# Substitutions in a minibinder against a Chromobacterium flavin reductase like domain-containing protein

Target sequence: MEVLKKHHIECDGQHWQQEYKSTLGRFPTGVCLAVLEEGDDKIAITINSFSSVSLVPPIIQFSLKNHSRFLGKVRDARQFSVYFLARPQAEEALMFAKQPASPVSPQVLGDSAAAIHCRLEDTYQKGDHTMVFGEVKAVEHGRGDALAYYRSHFTSVEGYAS

Starting binder sequence (82 residues): GEPYLVKAELENDTLYLEDSDGDRFAFDLSIFDDSESDIDDKPVIINMAKEALENKKDPEAIYYYRVIKRLAENTGGARRLR

Here is the predicted structure of the unmutated complex.
Amino acid sequence: MEVLKKHHIECDGQHWQQEYKSTLGRFPTGVCLAVLEEGDDKIAITINSFSSVSLVPPIIQFSLKNHSRFLGKVRDARQFSVYFLARPQAEEALMFAKQPASPVSPQVLGDSAAAIHCRLEDTYQKGDHTMVFGEVKAVEHGRGDALAYYRSHFTSVEGYAS
Amino acid sequence: GEPYLVKAELENDTLYLEDSDGDRFAFDLSIFDDSESDIDDKPVIINMAKEALENKKDPEAIYYYRVIKRLAENTGGARRLR
């Protein structure tokens, strides 16, 4: 009986970047909007790098490209929110991935699956991205199934009822 | 019912679409070249179009086509075809 080997690619090999992105895509994530206030407007960018860091104190993180306009703005605002997008918000996920974007509407934020409101705790540059840490000050729960991102597809996670 | 996707072709970062109502348009995906998000915008849109074309009248396929059409209109990437 022949045993099939797993596909193995070294970081200095041909096709590395495509294969690395493919590998990263095999880890399903949620899809979120990072949001800050600028004047009377709310400015958003789509992220999928969210994770919890600490429970006590409550700290979360996400990362942004080093030259992201949003990164500069979050440093000035020193406050931000993370909204977990819901299944019917695939259009919004793509709209706010493209920058600059129009201000995000209250309806889009109100339709989200959850929200986390933070003060900026720290930033830390690593490679071509900067981690943004937030100390959580408040949370909100919405309704509906979360929007998920997997292998360049949007999907959902079912099973949560409110 | 609602229109569903009946034809899709990709050429030079432009997605050419036709629906069951005979509506035809081009969606220029190069507008996502400047994306600041780590979401793979172009592959996601292309995959949504493939699924919409493959499954046609299924509710999820109709939803994916609606997303693509609205996205094209709202980003200014859409160009109506005759």

The target was a flavin reductase like domain-containing protein from Chromobacterium. In the starting complex, a binder loop spanning Ile31 to Asp40 ran past target Thr46, Asn48, Lys65, Ser68, Arg69, Ala97 and Lys98. The binder's first helix lay against target Leu94 and the stretch from Tyr149 to Phe154, and its second helix against target Pro88, Glu91, Leu94 and Met95.

Nothing here was measured: all structures and effects on binding are predictions.

## Leu10Glu, Ser37Pro, Val44Thr and Asn74Ser

In the starting binder, Leu10 sat in a strand with no steady target contact. Ser37, in the loop, hydrogen bonded to the backbone of target Thr46 and touched Ala97. Val44, in the first helix, nestled among target Leu94, Tyr149, Ser152 and Phe154, while Asn74, in the second, hydrogen bonded to target Glu91 and touched Met95. The four substitutions yielded a binder predicted to grip the target less firmly than the starting design, and were dropped.

Pro37 retained only target Ala97. Thr44 gained a hydrogen bond to target Tyr149 but lost Leu94 and Ser152, and neither Glu10 nor Ser74 made steady contact. Lost hydrogen bonds and a polar group in a largely hydrophobic patch may have contributed, but no single substitution could be blamed.

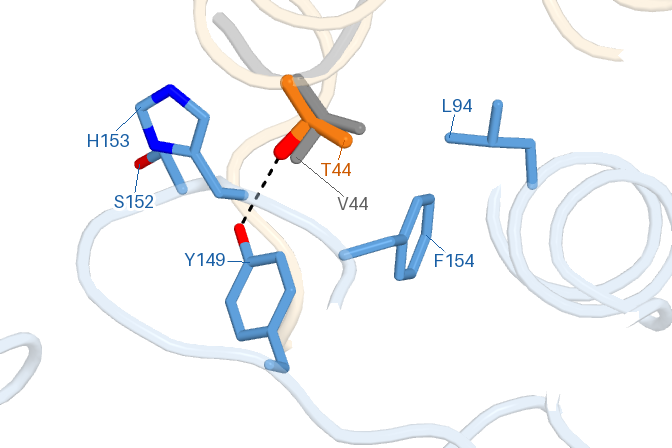
Val44Thr near target Leu94, Tyr149 and Phe154, with the old side chain in gray, the new one in orange and target residues in blue. These views use one predicted model apiece and draw its polar contacts as dashes; the discussion ignores those that don't recur across predictions.

## Glu36Ile

Binder Glu36 formed a salt bridge with target Arg69, hydrogen bonded to Ser68 and the backbones of Arg69 and Ala97, and touched Gln99. Applied to the best design so far, still the starting one, Glu36Ile was predicted to strongly disfavor binding.

Ile36 merely rested against target Ser68 and Pro100, and binder Ser35 and Ser37 also lost hydrogen bonds. A hydrocarbon side chain cannot replace a carboxylate's polar interactions, and their loss probably unsettled the neighboring loop.

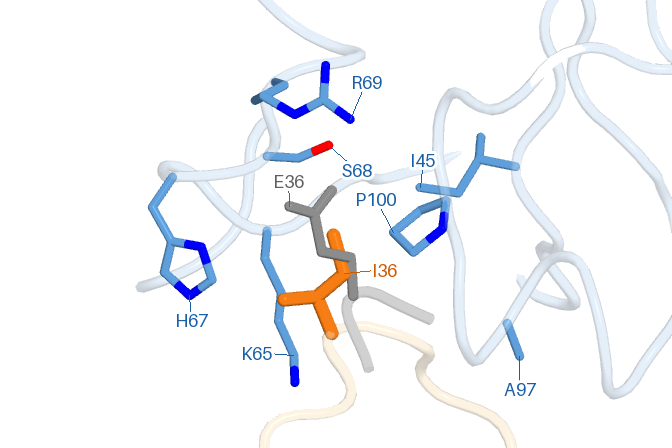
Glu36Ile with target Ser68, Arg69, Ala97 and Pro100.

## Ser37Arg

Binder Ser37 lay between target Thr46 and Ala97, hydrogen bonding to the backbone of the former. The Ser37Arg mutant greatly underperformed the best design so far in the predictions.

Arg37 lost target Thr46 and bonded to the Ala97 backbone instead, while binder Ser35 and Glu36 each gave up a hydrogen bond. Arginine was probably too long for the space and, like proline, could not reproduce the bond made by serine.

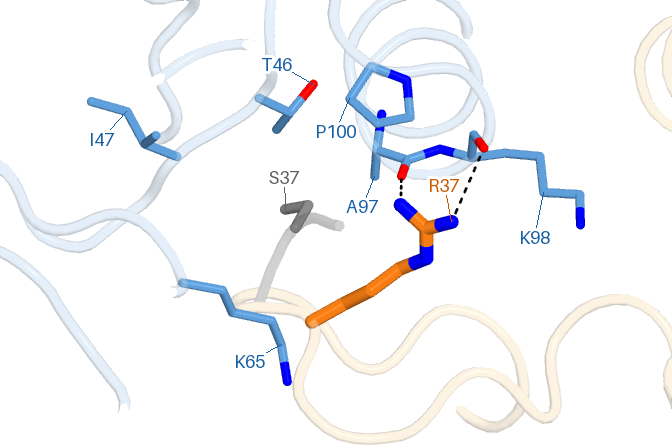
Ser37Arg with target Thr46, Ala97 and Lys98.

## Ser35Ile

Ser35, in the binder loop, hydrogen bonded through its backbone to target Lys65 and also bonded to the backbone of Ala97. Our calculations indicated that Ser35Ile was roughly neutral toward complex formation, and it was not kept.

Ile35 preserved the bond to target Lys65, which needs no particular side chain, and leaned against Ala97 and Lys98. That packing may have offset the lost polar contacts, including those of binder Asp40 with target Lys21 and Tyr149.

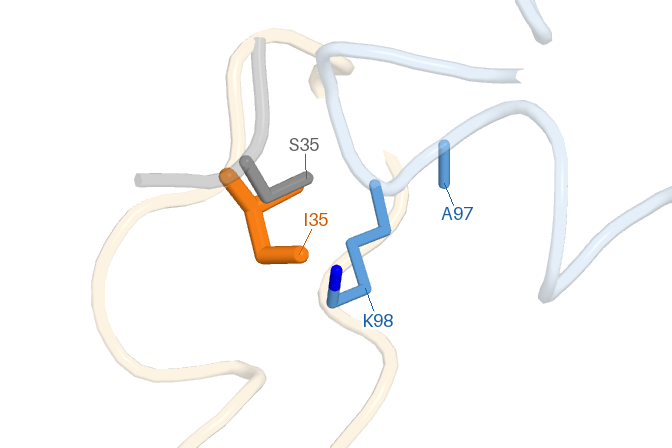
Ser35Ile with target Ala97 and Lys98.

## Phe32Asp, Glu36Gln, Pro43Asn and Arg70His

In the binder loop, Phe32 lay against target Lys98 and Glu36 paired with Arg69. Pro43, in the first helix, grazed target Ser152, and Arg70, in the second, rested on Glu91. Together the substitutions gave a binder expected to hold the target less firmly than the best design so far.

Asp32 made no steady contact. Gln36 kept hydrogen bonds to target Ser68 and the Arg69 backbone but, being neutral, formed no salt bridge. Asn43 still only brushed target Ser152, and His70 added a hydrogen bond to Glu91. The losses in the loop were plausible causes, although their separate effects were unknown.

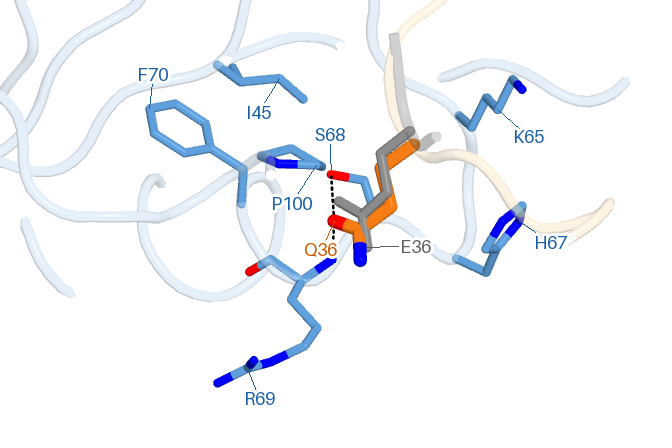
Glu36Gln with target Ser68, Arg69 and Pro100.

## Arg70Lys

Binder Arg70 touched target Glu91 without forming a steady salt bridge. On the best design so far, Arg70Lys was computed to be about binding-neutral and was not adopted.

Lys70 lay against the same glutamate. One long, positive side chain apparently served as well as the other.

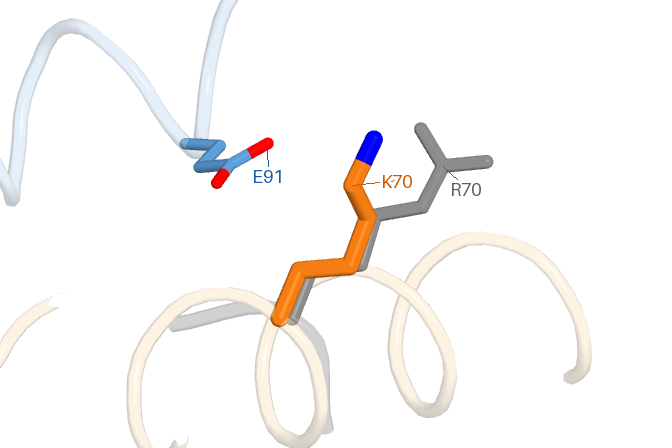
Arg70Lys with target Glu91.

## Met48Lys

Met48, in the binder's first helix, made only glancing contact with target Leu94. The Met48Lys mutant fell far short of the best design so far in predicted binding.

Lys48 touched target Phe154, but binder Tyr64 lost its hydrogen bond to that residue's backbone, and binder Thr75 lost target Met95. A charge beside this hydrophobic surface was probably costly and may have disturbed the second helix. A residue with little direct contact could thus still matter.

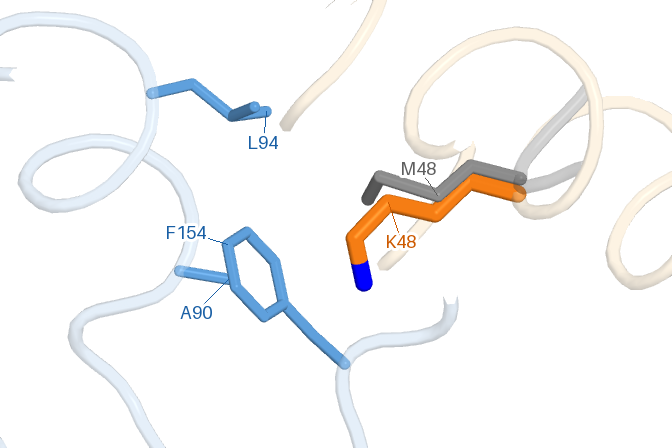
Met48Lys with target Ala90, Leu94 and Phe154.

## Glu51Asp

Glu51, further along the binder's first helix, hydrogen bonded to target His153. In our calculations, Glu51Asp left complex formation about as favorable as before, so glutamate stayed.

The shorter Asp51 scarcely reached the histidine, which suggested that this hydrogen bond contributed little.

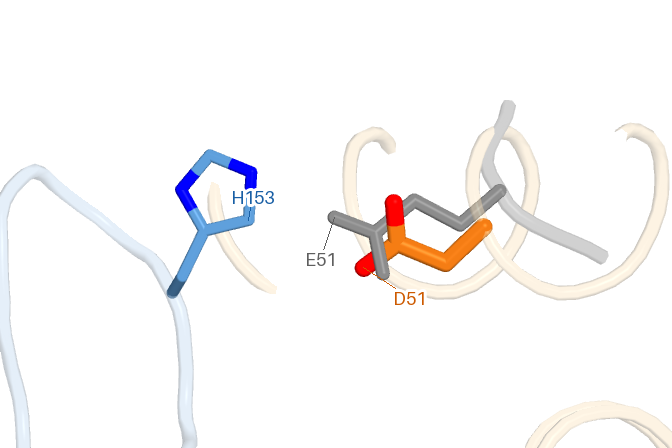
Glu51Asp with target His153.

## Glu60Lys

Glu60, in the binder's second helix, brushed target Arg87. Glu60Lys yielded a binder predicted to grip about as firmly as the best design so far, and was set aside.

Lys60 had no steady target contact. At this edge of the interface, the lysine could presumably point into solvent and avoid the like-charged arginine.

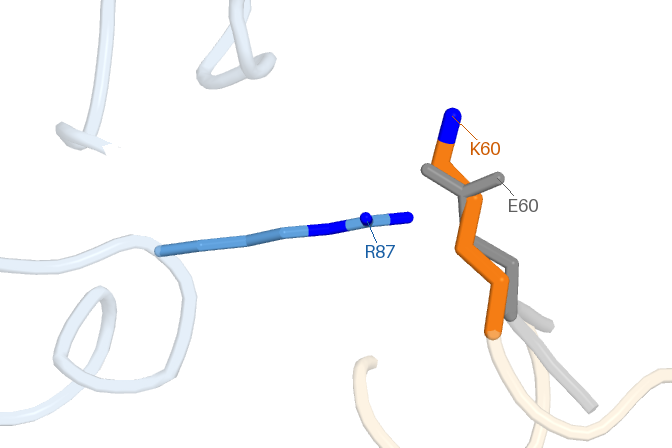
Glu60Lys with target Arg87.

## Arg70Ser

The long side chain of binder Arg70 lay against target Glu91. Applied to the best design so far, Arg70Ser was predicted to favor binding and was carried forward.

Ser70 hydrogen bonded to target Glu91, and binder Leu71 now touched that residue too. Since lysine had changed little, a small polar side chain may have allowed a closer fit than either long one. Histidine had also bonded to the glutamate, but its effect was obscured by the accompanying substitutions.

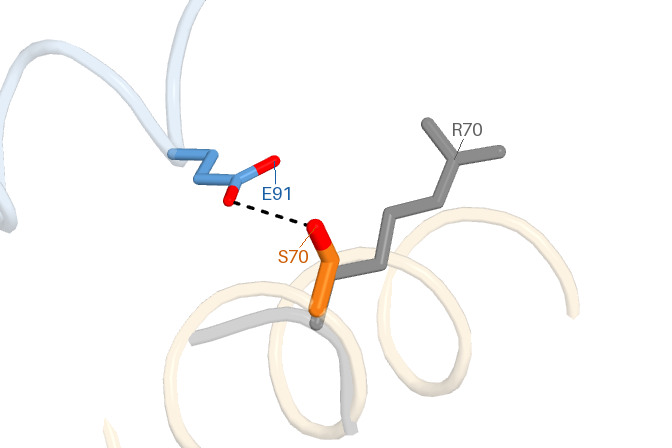
Arg70Ser with target Glu91.

## Asp41Ala

Asp41, early in the binder's first helix, sat against target Leu94. The Asp41Ala mutant outperformed the Ser70 design in the predictions and became the best design so far.

Ala41 only lightly touched target Leu94 and Ala97. Binder Ile39 gained contact with target Thr46, and binder Pro43 settled against Ser152, although binder Asp40 and Tyr63 lost polar contacts. Removing a charge from a hydrophobic surface probably outweighed those losses, and alanine also suits a helix.

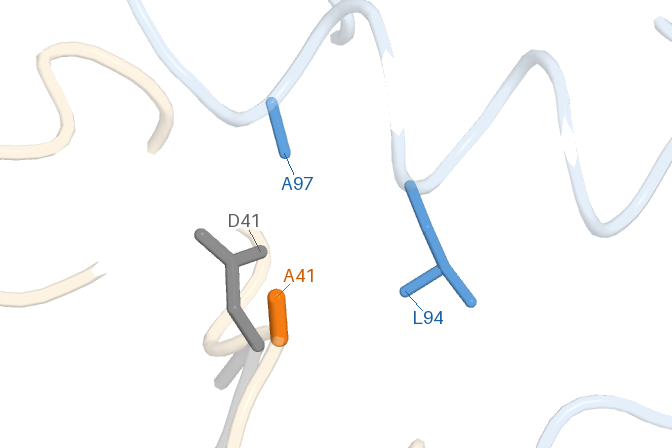
Asp41Ala with target Leu94 and Ala97.

## Ile39Phe, Asp58Glu, Asn74Arg and Thr75Val

In the binder loop, Ile39 touched target Thr46, Asn48, Tyr149 and Phe154, whereas Asp58 had no steady partner. In the second helix, Asn74 hydrogen bonded to target Glu91, and both it and Thr75 touched Met95. Our calculations indicated that this set favored complex formation over the best design so far, and all four substitutions were retained.

Phe39 kept the isoleucine's neighbors and also reached target Val31 and Ala97. Arg74 formed a salt bridge with target Glu91 and, like Val75, lay against Met95. Glu58 remained out of contact. A fuller pocket, a new charge pair and a nonpolar partner for methionine could each have helped, but none was tested alone.

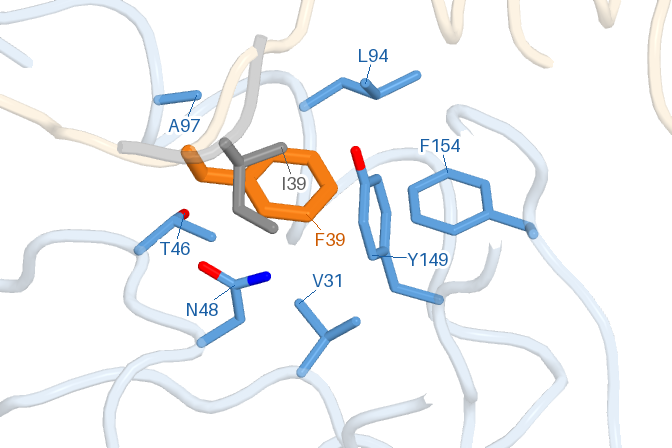
Ile39Phe with target Val31, Thr46, Asn48, Ala97, Tyr149 and Phe154.

## Glu36Ser, Asp38Asn, Phe39Trp and Val44Tyr

Binder Glu36 paired with target Arg69, and binder Asp38 touched target Lys65 and hydrogen bonded to His129. Binder Phe39 and Val44 both lay against target Tyr149 and Phe154. The mutant was predicted to grip the target far less firmly than the best design so far.

No reliable bound arrangement emerged, so there were no new contacts to interpret. Removing two negative charges while enlarging two closely packed side chains may have been too disruptive.

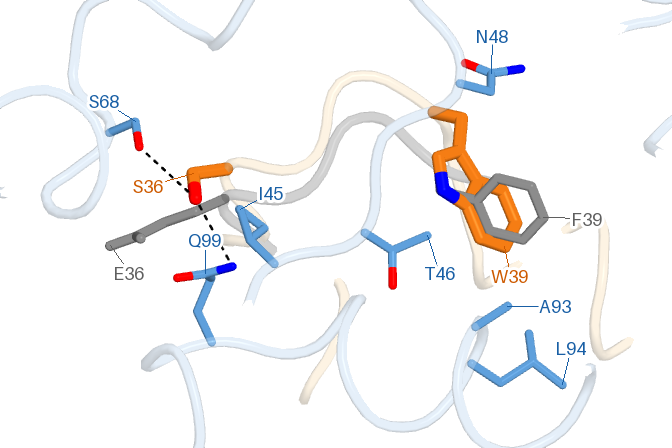
Phe39Trp and Glu36Ser with target Thr46, Asn48, Ser68 and Leu94.

## Phe39Ile, Asn55Gly, Tyr64Leu and Val75Phe

Binder Phe39 occupied the pocket by target Val31 and Tyr149, and binder Asn55, in the first helix, made no steady contact. In the second helix, Tyr64 hydrogen bonded to the backbone of target Phe154, and Val75 touched Met95. Introduced into the best design so far, these substitutions were predicted to disfavor binding and were discarded.

Ile39 lost target Val31, Thr46 and Ala97. Neither Gly55 nor Leu64 made steady contact, while Phe75 reached target Lys98 as well as Met95. The result fitted a preference for phenylalanine at 39, but the missing tyrosine bond or a helix-weakening glycine could also have explained it.

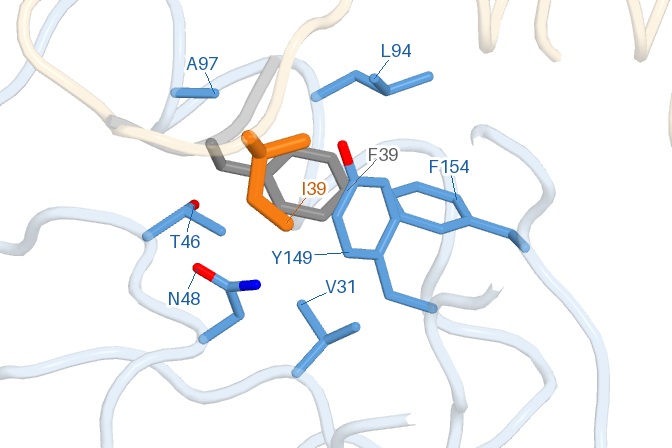
Phe39Ile with target Val31, Thr46, Ala97, Tyr149 and Phe154.

## Glu36Arg

At this stage binder Glu36 touched target Ser68 and Gln99 and held its salt bridge with Arg69. The Glu36Arg mutant underperformed the best design so far in computed binding.

Arg36 made only a hydrogen bond from its backbone to target Ser68. The likely cost was the lost salt bridge, perhaps compounded by repulsion from target Arg69.

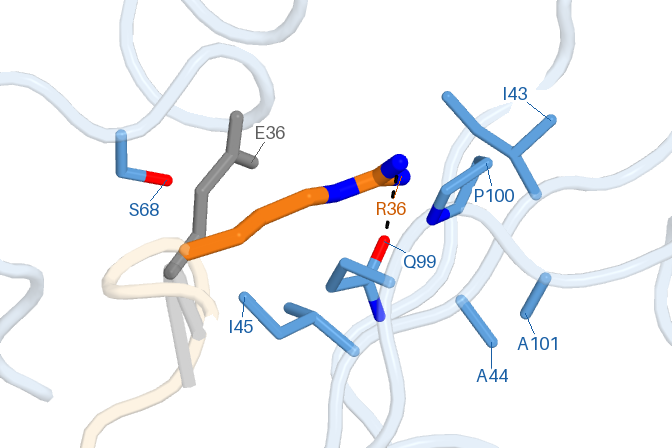
Glu36Arg with target Ile45, Ser68 and Gln99.

## Glu36Trp

Binder Glu36 supplied the negative partner for target Arg69. Our calculations indicated that Glu36Trp disfavored complex formation relative to the best design so far.

Trp36 spread across target Ile45, Arg69, Lys73 and Gln99, and its backbone bonded to Ser68. The broader contact apparently could not make up for the salt bridge, which isoleucine, glutamine and arginine had also lacked.

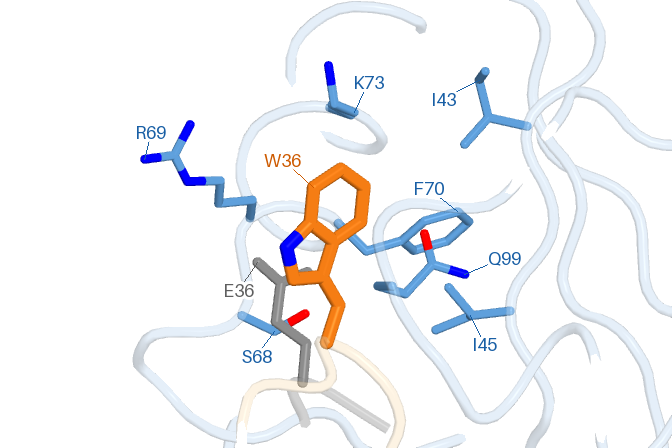
Glu36Trp with target Ile45, Ser68, Arg69, Lys73 and Gln99.

## Final design

The best design overall carried Ile39Phe, Asp41Ala, Asp58Glu, Arg70Ser, Asn74Arg and Thr75Val. It was predicted to bind far better than the starting design, with a confidently modelled interface.

Final binder sequence: GEPYLVKAELENDTLYLEDSDGDRFAFDLSIFDDSESDFDAKPVIINMAKEALENKKEPEAIYYYRVIKSLAERVGGARRLR

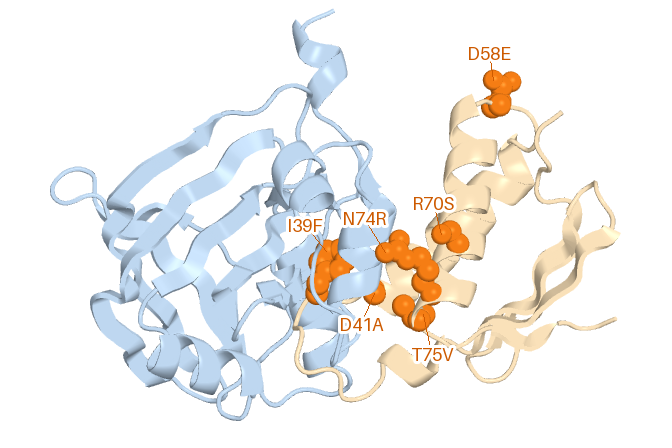
The final complex, with the target in pale blue, the binder in pale orange and side chains that differ from the start as orange spheres.

## What the predictions favored against this target

In the binder loop, the predictions favored glutamate at 36 opposite target Arg69 and serine at 37 against the Thr46 backbone. Phenylalanine at 39 suited the pocket by target Val31, Tyr149 and Phe154, although it was only assessed alongside other substitutions.

Around target Leu94, Met95 and Phe154, the preferred design presented nonpolar side chains: Ala41, Val44, Ile45, Met48, Leu71 and Val75, with Tyr64 bonding to the target backbone. Target Glu91 was best met by a small polar residue at binder position 70, with Arg74 as a plausible charge partner. Binder positions 35, 51 and 60 tolerated the substitutions tried.

The predictions argued against removing the negative charge at binder position 36, crowding position 37, or placing charges at 41 and 48 beside the target's hydrophobic surface.